Changing a minibinder against a MoaD/ThiS family protein

Our target was a MoaD/ThiS family protein from Pseudomonadota, with this sequence: MKVRIKLISPLGRPPSGFDKFGAAAVDINSDATLADILARFELTRQEPYMTLVNGESIVASERDRHVMGDGDEVTIFPPIQGG

The minibinder started as: DKEARKLIKMYKKALRNFYNYLNGSGDNPVSAKTVKKALKKFSKAIDDYDDYVKELAEDEEDEDIEEGLDIIERAKQALKIMEKAAEKKENQ

Computed backbone of the complex, before any changes:
Amino acid sequence: MKVRIKLISPLGRPPSGFDKFGAAAVDINSDATLADILARFELTRQEPYMTLVNGESIVASERDRHVMGDGDEVTIFPPIQGG
Amino acid sequence: DKEARKLIKMYKKALRNFYNYLNGSGDNPVSAKTVKKALKKFSKAIDDYDDYVKELAEDEEDEDIEEGLDIIERAKQALKIMEKAAEKKENQ
């Protein structure tokens, strides 16, 4: 199934795999969790980041249990590094 | 630079208030009114940065302008996402 990822970093360049506006589409298994998606982008070790699934916040303790649906939208707000 | 620094400052404030509002933290609870105010300040900073980039386009060529336009578009998208999610939570 397919999900859409949006990495929110207005003043930072998006990483490889995302377009210049932070968007990517990924193919995942039908039983994949939000944690599985975040691990793909090496985000599991950054606890301060926030994720939304279809506009609703999913807290870190629930990511392992949140099973993804086809066409879900995941929005990721990484922590802002000090300048 | 100065305009970009103000933009990131206002984004940072908006994101912090947005995070605390959505997660309902007991350490620093945030009202819907407070997050909306922070989002308005972020919106104004985007408009100010947009004005700055337009002024650069009058005096300079090409490369810095394209990067500025991308920043504005990404910031507008961040604002819209935060506004929609905050409104959705308020209506729950």

All the structures and effects described here came from a predictive model, and real binding may differ.

We began with p.Met82Gln, in the binder's third helix. Its affinity was estimated to be far lower than that of the starting design, our parent sequence. Met82 had rested against Phe77 on a target strand, and with glutamine there the binder could not be placed reliably. An amide was probably a poor substitute for a greasy side chain beside that ring. We kept methionine.

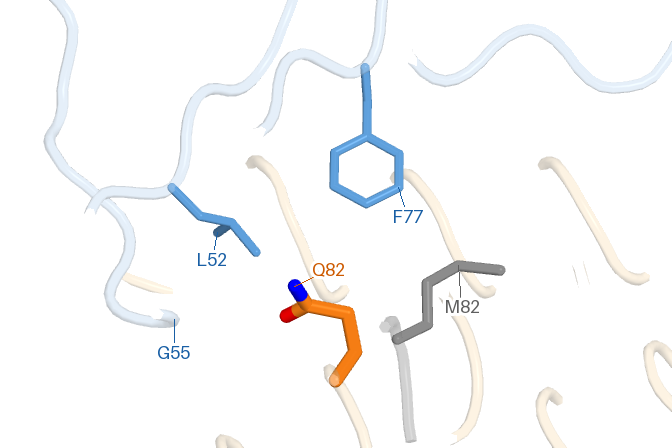
Here p.Met82Gln is laid onto the parent's pose near target Leu52, Gly55 and Phe77, with the old side chain gray, the new one orange and target residues blue. In every panel, a dashed line is a polar contact in that particular model; the text goes by what most predictions agree on, which may be fewer bonds.

On the same helix came p.Ile81Tyr + p.Ala85Tyr, and the direction of predicted binding was downward. Tyr81 kept target Thr75 but exchanged Phe77 for Lys6 and Ile8. Tyr85 pressed against target Leu52 and Gly55, which alanine had only grazed, and hydrogen-bonded to Thr75. Meanwhile binder Lys88 lost its salt bridge to target Glu56, so the rings may have been too bulky to sit over these strands without disturbing their neighbours.

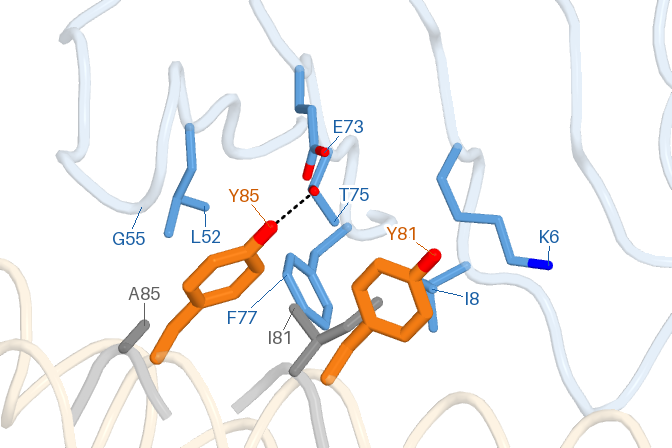
The changes p.Ile81Tyr + p.Ala85Tyr, with target Lys6, Ile8, Leu52, Gly55, Thr75 and Phe77.

For p.Ala4Trp + p.Ala75Ile, the modelled strength of binding shrank. In the first helix, Trp4 reached target Leu11 where alanine had had no steady partner, while Ile75 firmed up a faint contact with target Pro10. But binder Arg74 lost its hydrogen bond to the target's Ser9 backbone, and binder Lys88 again lost its salt bridge. Perhaps the added bulk cost more in polar contacts than it earned.

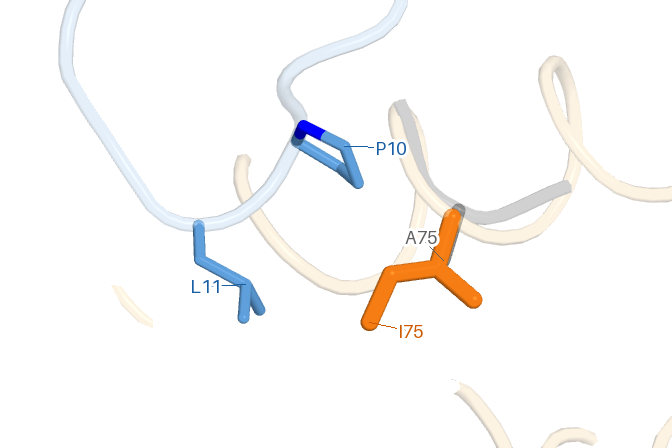
The change p.Ala75Ile, beside target Pro10 and Leu11.

Against the parent sequence, p.Ile71Val + p.Glu73Trp likely tied on predicted binding. The shorter valine drew back from target Leu11, and tryptophan lay against target Phe21 as glutamate had. Binder Arg74 let go of target Lys20 and Phe21, while binder Lys12 gained a hydrogen bond to the target's Gly82 backbone. Gains and losses may have cancelled, and neither change was kept.

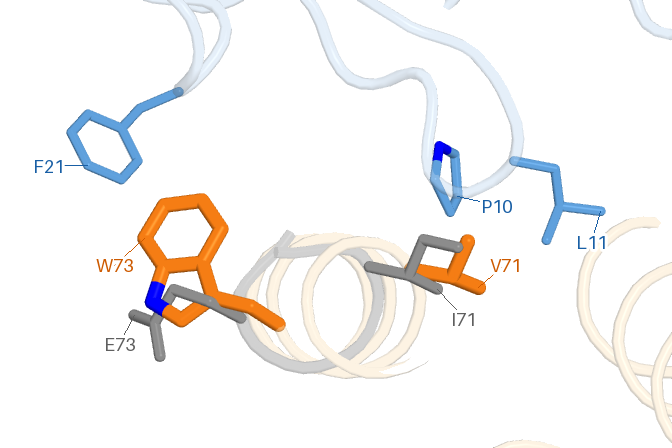
The changes p.Ile71Val + p.Glu73Trp, with target Pro10, Leu11 and Phe21.

Next, in the first helix, p.Phe18Ala was predicted to perform on par with the parent sequence. The ring had touched target Met50 and Phe77, whereas alanine reached only Met50. That suggested the ring was dispensable despite its hydrophobic surroundings, though the parent sequence retained it.

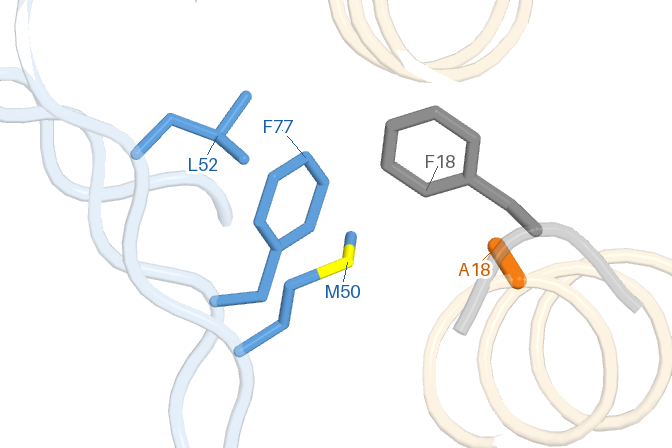
The change p.Phe18Ala, near target Met50, Leu52 and Phe77.

Under p.Leu15Phe, a turn away, computed affinity held steady. Phenylalanine preserved leucine's contacts with target Phe77 and Ile80 and added Met50. There seemed to be room for a larger hydrophobic group but no reward for it, and leucine stayed.

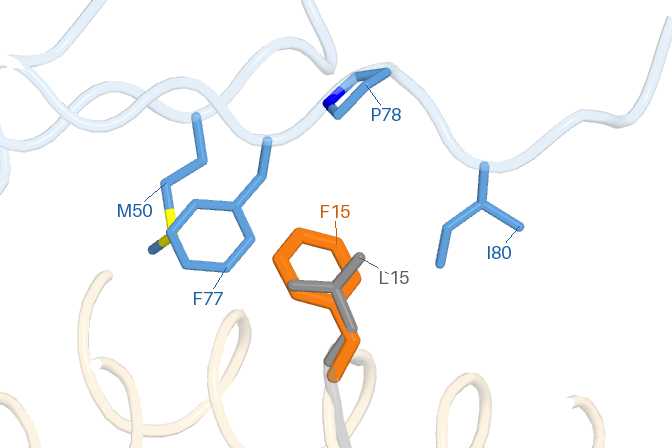
The change p.Leu15Phe, among target Met50, Phe77, Pro78 and Ile80.

The p.Ile81Asn variant's affinity was estimated to be lower than that of the parent sequence. Isoleucine had sat on target Thr75 and Phe77, while asparagine only skimmed these and target Ile8. A small polar side chain apparently could not cover this strand surface as a branched hydrocarbon did.

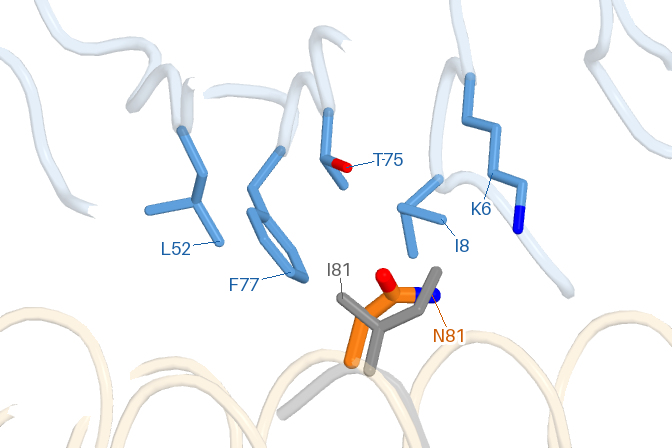
The change p.Ile81Asn, facing target Ile8, Thr75 and Phe77.

With p.Ile81Met at the same position, the binding prediction pointed downward. Methionine held on to target Thr75 but missed Phe77, and the binder's hydrogen bonds from Asn23 to target Ser57 and from Gln92 to target Glu56 disappeared. So being hydrophobic did not seem sufficient here, and isoleucine's compact shape probably mattered too.

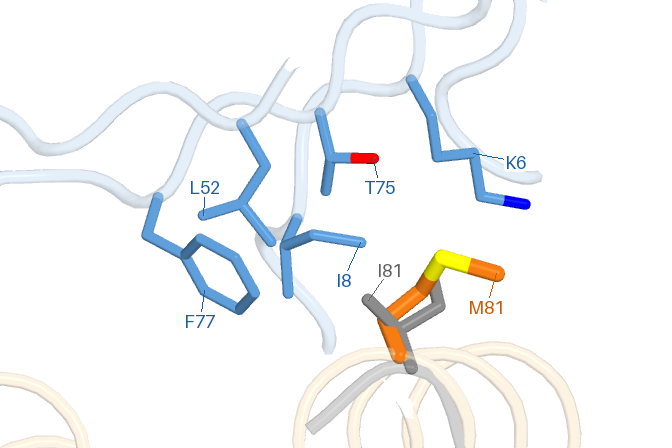
The change p.Ile81Met, with target Lys6, Ile8, Leu52, Thr75 and Phe77.

For p.Tyr11Val + p.Asp70Trp, the expected strength of binding fell. Valine gave up tyrosine's contacts with target Ile8 and Pro10 and met Leu11 instead. Tryptophan replaced the salt bridge to target Lys20 with a backbone hydrogen bond, spreading across the target's Arg13, Pro14, Lys20 and Phe21. That broad loop contact apparently did not repay what was removed, although we could not separate the two changes.

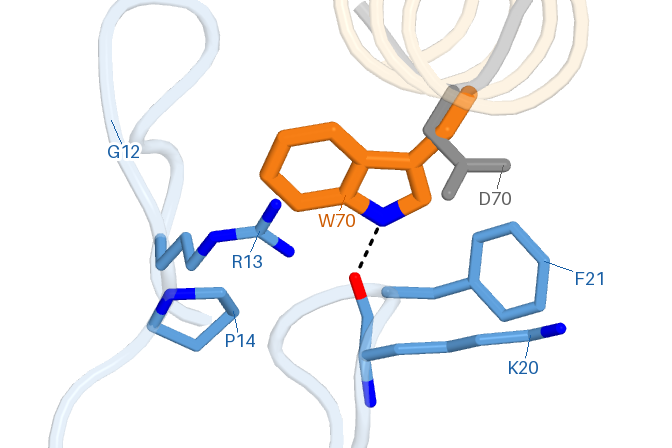
The change p.Asp70Trp, beside target Arg13, Pro14, Lys20 and Phe21.

Set against the parent sequence, p.Arg74Leu likely lost on modelled binding. Arginine had hydrogen-bonded to the target backbone at Ser9, Pro10 and Lys20 while leaning on Pro10 and Phe21. Leucine retained only the Phe21 contact. Exposed loop carbonyls welcome a long hydrogen-bond donor, and leucine's side chain has nothing to donate, which plausibly explained the drop.

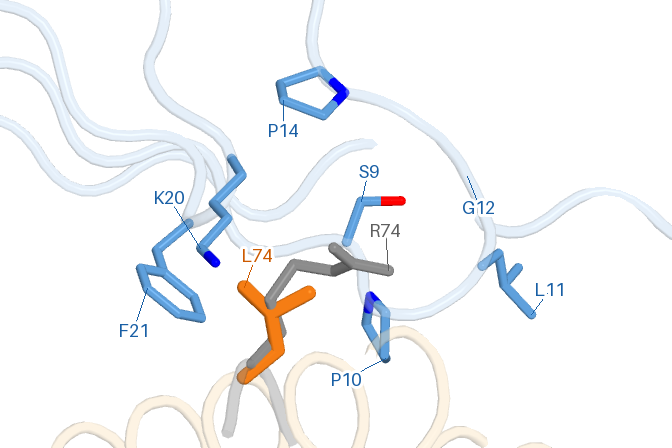
The change p.Arg74Leu, among target Ser9, Pro10, Lys20 and Phe21.

The p.Gln77Asp variant performed about as well as the parent sequence in the prediction. A hydrogen bond to target Lys6 became a salt bridge, and binder Glu73 paired with target Lys20, but binder Ile81 slipped off target Thr75. Charges must shed water to pair, which may be why the new bridges brought no net benefit. Glutamine remained.

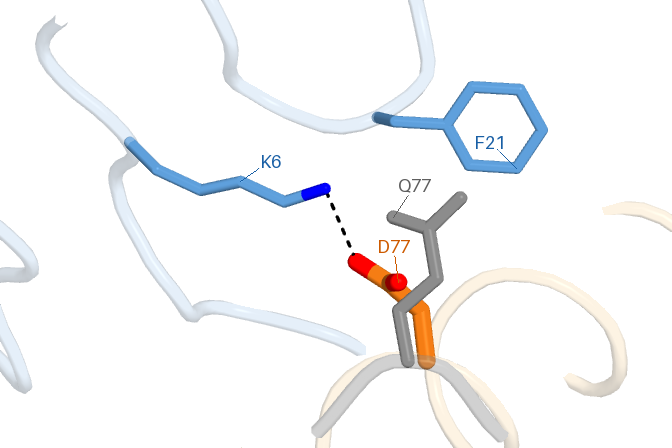
The change p.Gln77Asp, near target Lys6 and Phe21.

Under p.Ala85Leu, predicted affinity went down. Leucine settled against target Leu52, Gly55 and Phe77, where alanine had scarcely made contact, yet binder Leu22 and Asn23 both parted from target Ser57. As with the earlier variant carrying tyrosine here, a large side chain may have propped the binder away from the target.

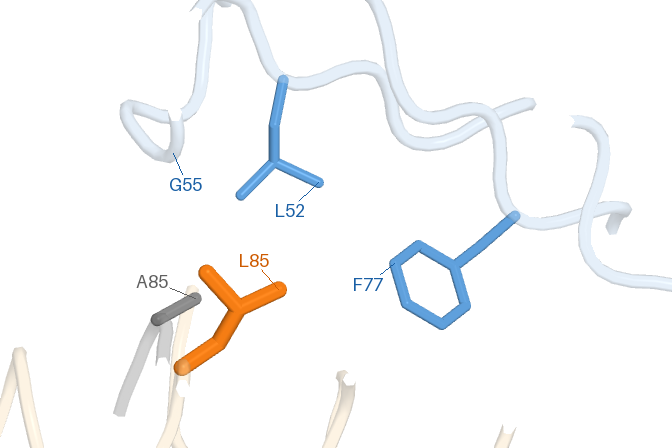
The change p.Ala85Leu, facing target Leu52, Gly55 and Phe77.

For p.Ile8Arg + p.Gln77Glu, affinity was estimated to be close to that of the parent sequence. Binder Arg8 lay against target Leu11 as isoleucine had, presumably using its hydrocarbon stem. Glu77 turned the hydrogen bond with target Lys6 into a salt bridge, again without evident advantage. Our parent sequence was still the starting design.

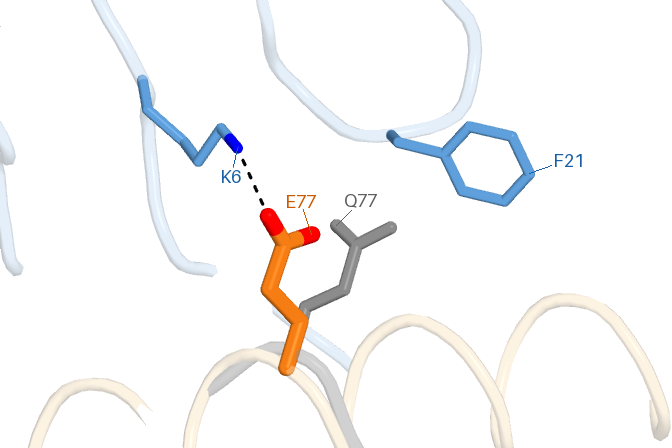
The change p.Gln77Glu, with target Lys6 and Phe21.

Then came p.Ile71Thr, and the direction of predicted binding was upward. Isoleucine had rested on target Leu11, whereas threonine only brushed Pro10 and Leu11, and binder Arg74 lost its hydrogen bond to the target's Pro10 backbone. These contacts did not explain the gain. A smaller, more polar group may simply have suited the edge of this loop. This variant became the parent sequence.

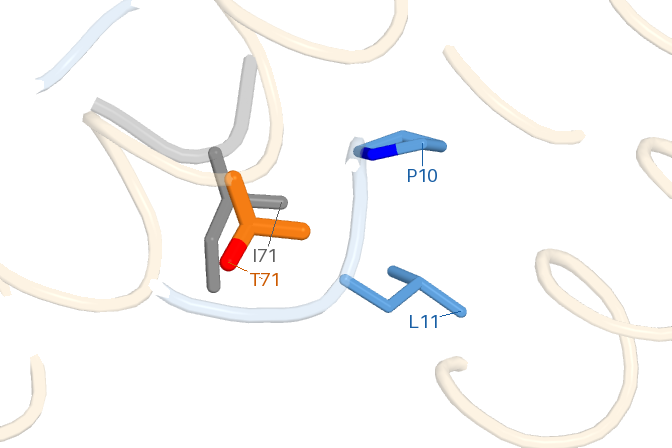
The change p.Ile71Thr, beside target Pro10 and Leu11.

Against that new parent sequence, p.Leu22Phe + p.Asp70Ser likely lost on computed binding, and by a wide margin. Phe22 added target Met50 to leucine's contact with Ser57, but neighbouring binder Asn23 lost its hydrogen bond to that serine. Ser70 found no steady partner, so the salt bridge to target Lys20 vanished. Crowding, the missing charge or both could have been responsible.

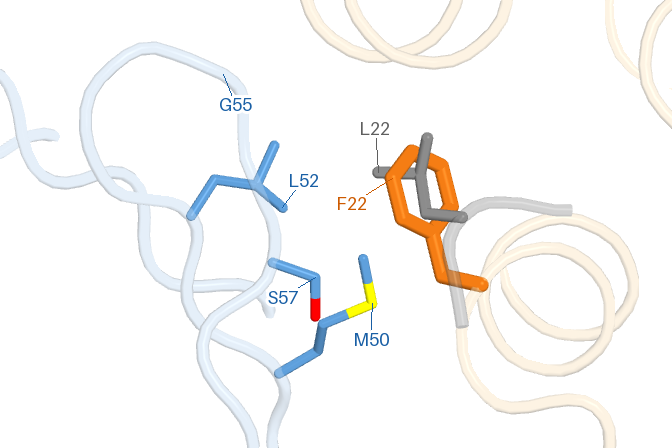
The change p.Leu22Phe, near target Met50, Leu52, Gly55 and Ser57.

The p.Leu15Val + p.Leu22Tyr variant was predicted to perform far worse than the parent sequence. Valine still reached target Ile80 but fell short of Tyr49 and Phe77. Tyrosine, like phenylalanine before it, touched target Met50 and Ser57 while binder Asn23 lost its hydrogen bond. The repetition cast suspicion on rings at binder position 22, though neither was tested alone.

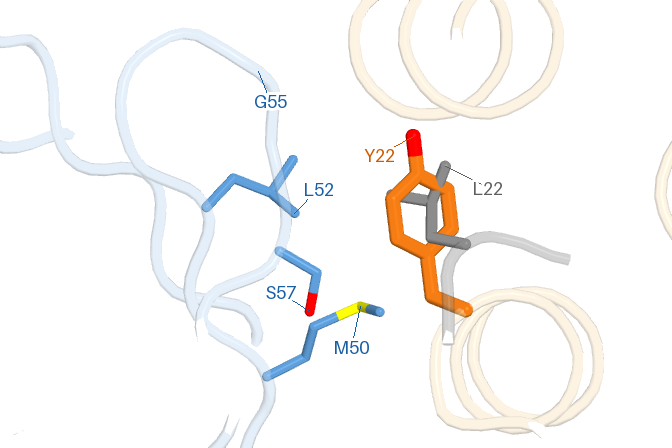
The change p.Leu22Tyr, with target Met50, Leu52, Gly55 and Ser57.

Under p.Arg74Tyr + p.Ala78Leu, modelled affinity went down sharply. Tyrosine kept target Phe21 but abandoned arginine's contacts with Pro10, Pro14 and Lys20, hydrogen-bonding instead to the target backbone at Leu7 and Ser9. Leu78 pressed on target Ile8, which alanine had hardly reached. Binder Leu15 and Tyr19 both left target Tyr49, hinting that bulk on the third helix had shifted the first.

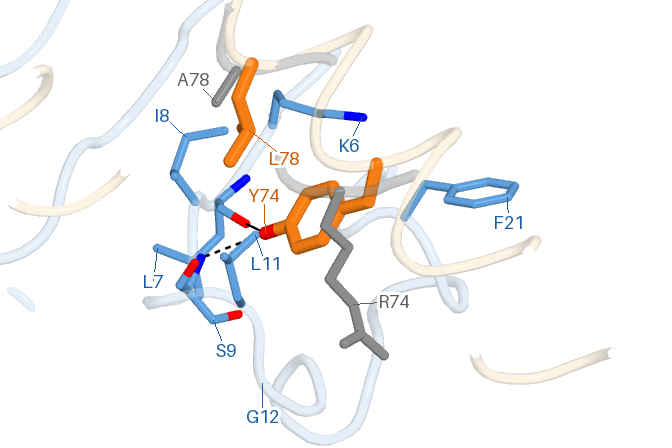
The changes p.Arg74Tyr + p.Ala78Leu, among target Lys6, Leu7, Ile8, Ser9, Leu11 and Phe21.

For p.Ile8Met + p.Ala75Ser, the predicted strength of binding grew. Binder Met8 met target Leu11 just as isoleucine had, and Ser75 stayed at the fringe of target Pro10 like alanine, so the contacts offered no explanation. Flexible methionine might have fitted more comfortably, or serine might have suited a partly wet edge. Both changes passed into the parent sequence.

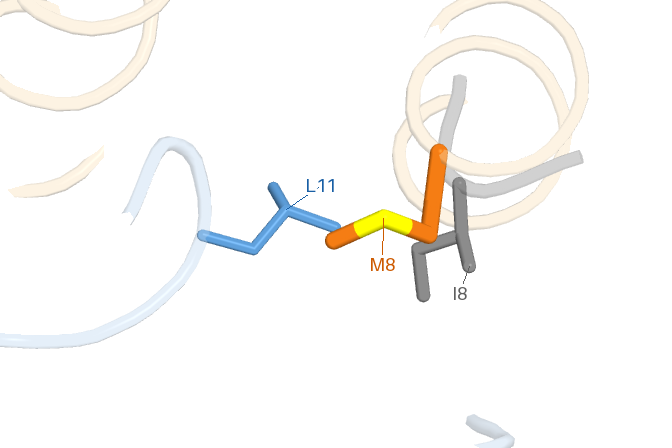
The change p.Ile8Met, beside target Leu11.

The affinity of p.Tyr19Phe + p.Arg74Glu was estimated to be far lower than that of this parent sequence. Phe19 kept target Met50 but left Tyr49 for Leu52, Ser57 and Phe77. Glu74 gave up target Phe21 and the Lys20 backbone, forming a salt bridge with target Lys6 and a hydrogen bond to the Ser9 backbone. Since glutamate cannot donate to carbonyls as arginine does, the charge reversal was a plausible cause, though its share remained unknown.

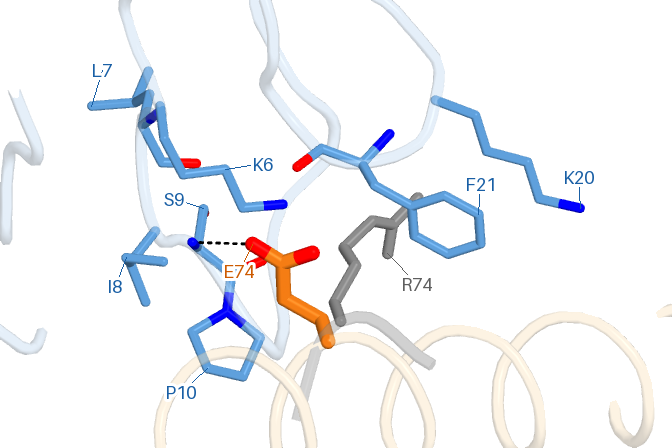
The change p.Arg74Glu, with target Lys6, Ser9, Pro10, Lys20 and Phe21.

The best design overall therefore carried p.Ile8Met + p.Ile71Thr + p.Ala75Ser, and it was predicted to bind far better than the starting design. Its sequence was: DKEARKLMKMYKKALRNFYNYLNGSGDNPVSAKTVKKALKKFSKAIDDYDDYVKELAEDEEDEDIEEGLDTIERSKQALKIMEKAAEKKENQ

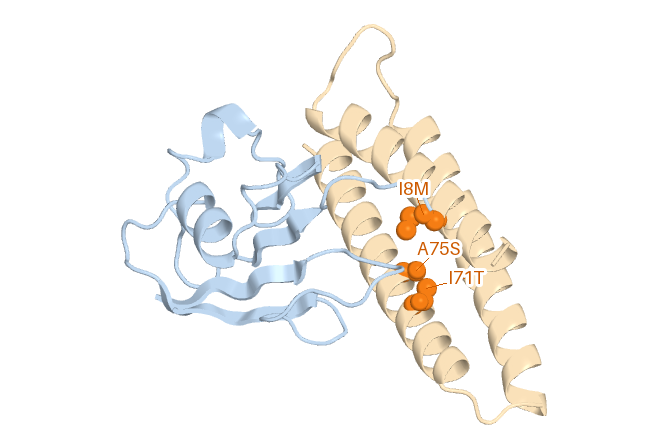
The whole final complex, with the target pale blue, the binder pale orange and the side chains of p.Ile8Met + p.Ile71Thr + p.Ala75Ser as orange spheres.

So what did this target want from a binder? Over its strands, the predictions favored well-fitted hydrophobic side chains: binder Met82 against target Phe77, branched Ile81 against target Thr75, and a small Ala85 by target Gly55. At its loops, they favored binder Arg74, which could both lie against rings and donate to the backbone. Around target Pro10 and Leu11, they preferred modest changes, namely binder Thr71 and the pairing of Met8 with Ser75.

With less certainty, because the changes came in pairs, they favored keeping binder Tyr11, Leu15, Tyr19 and Leu22 for packing, and Asp70 opposite target Lys20. They tolerated phenylalanine at binder position 15, alanine at 18 and an acid at 77. What they advised against was a polar amide at binder position 81 or 82, the loss of Arg74, and bulk at 85 and possibly at 22, 75 and 78. Larger side chains often touched more of this target, yet predicted binding tended to fall as existing contacts gave way.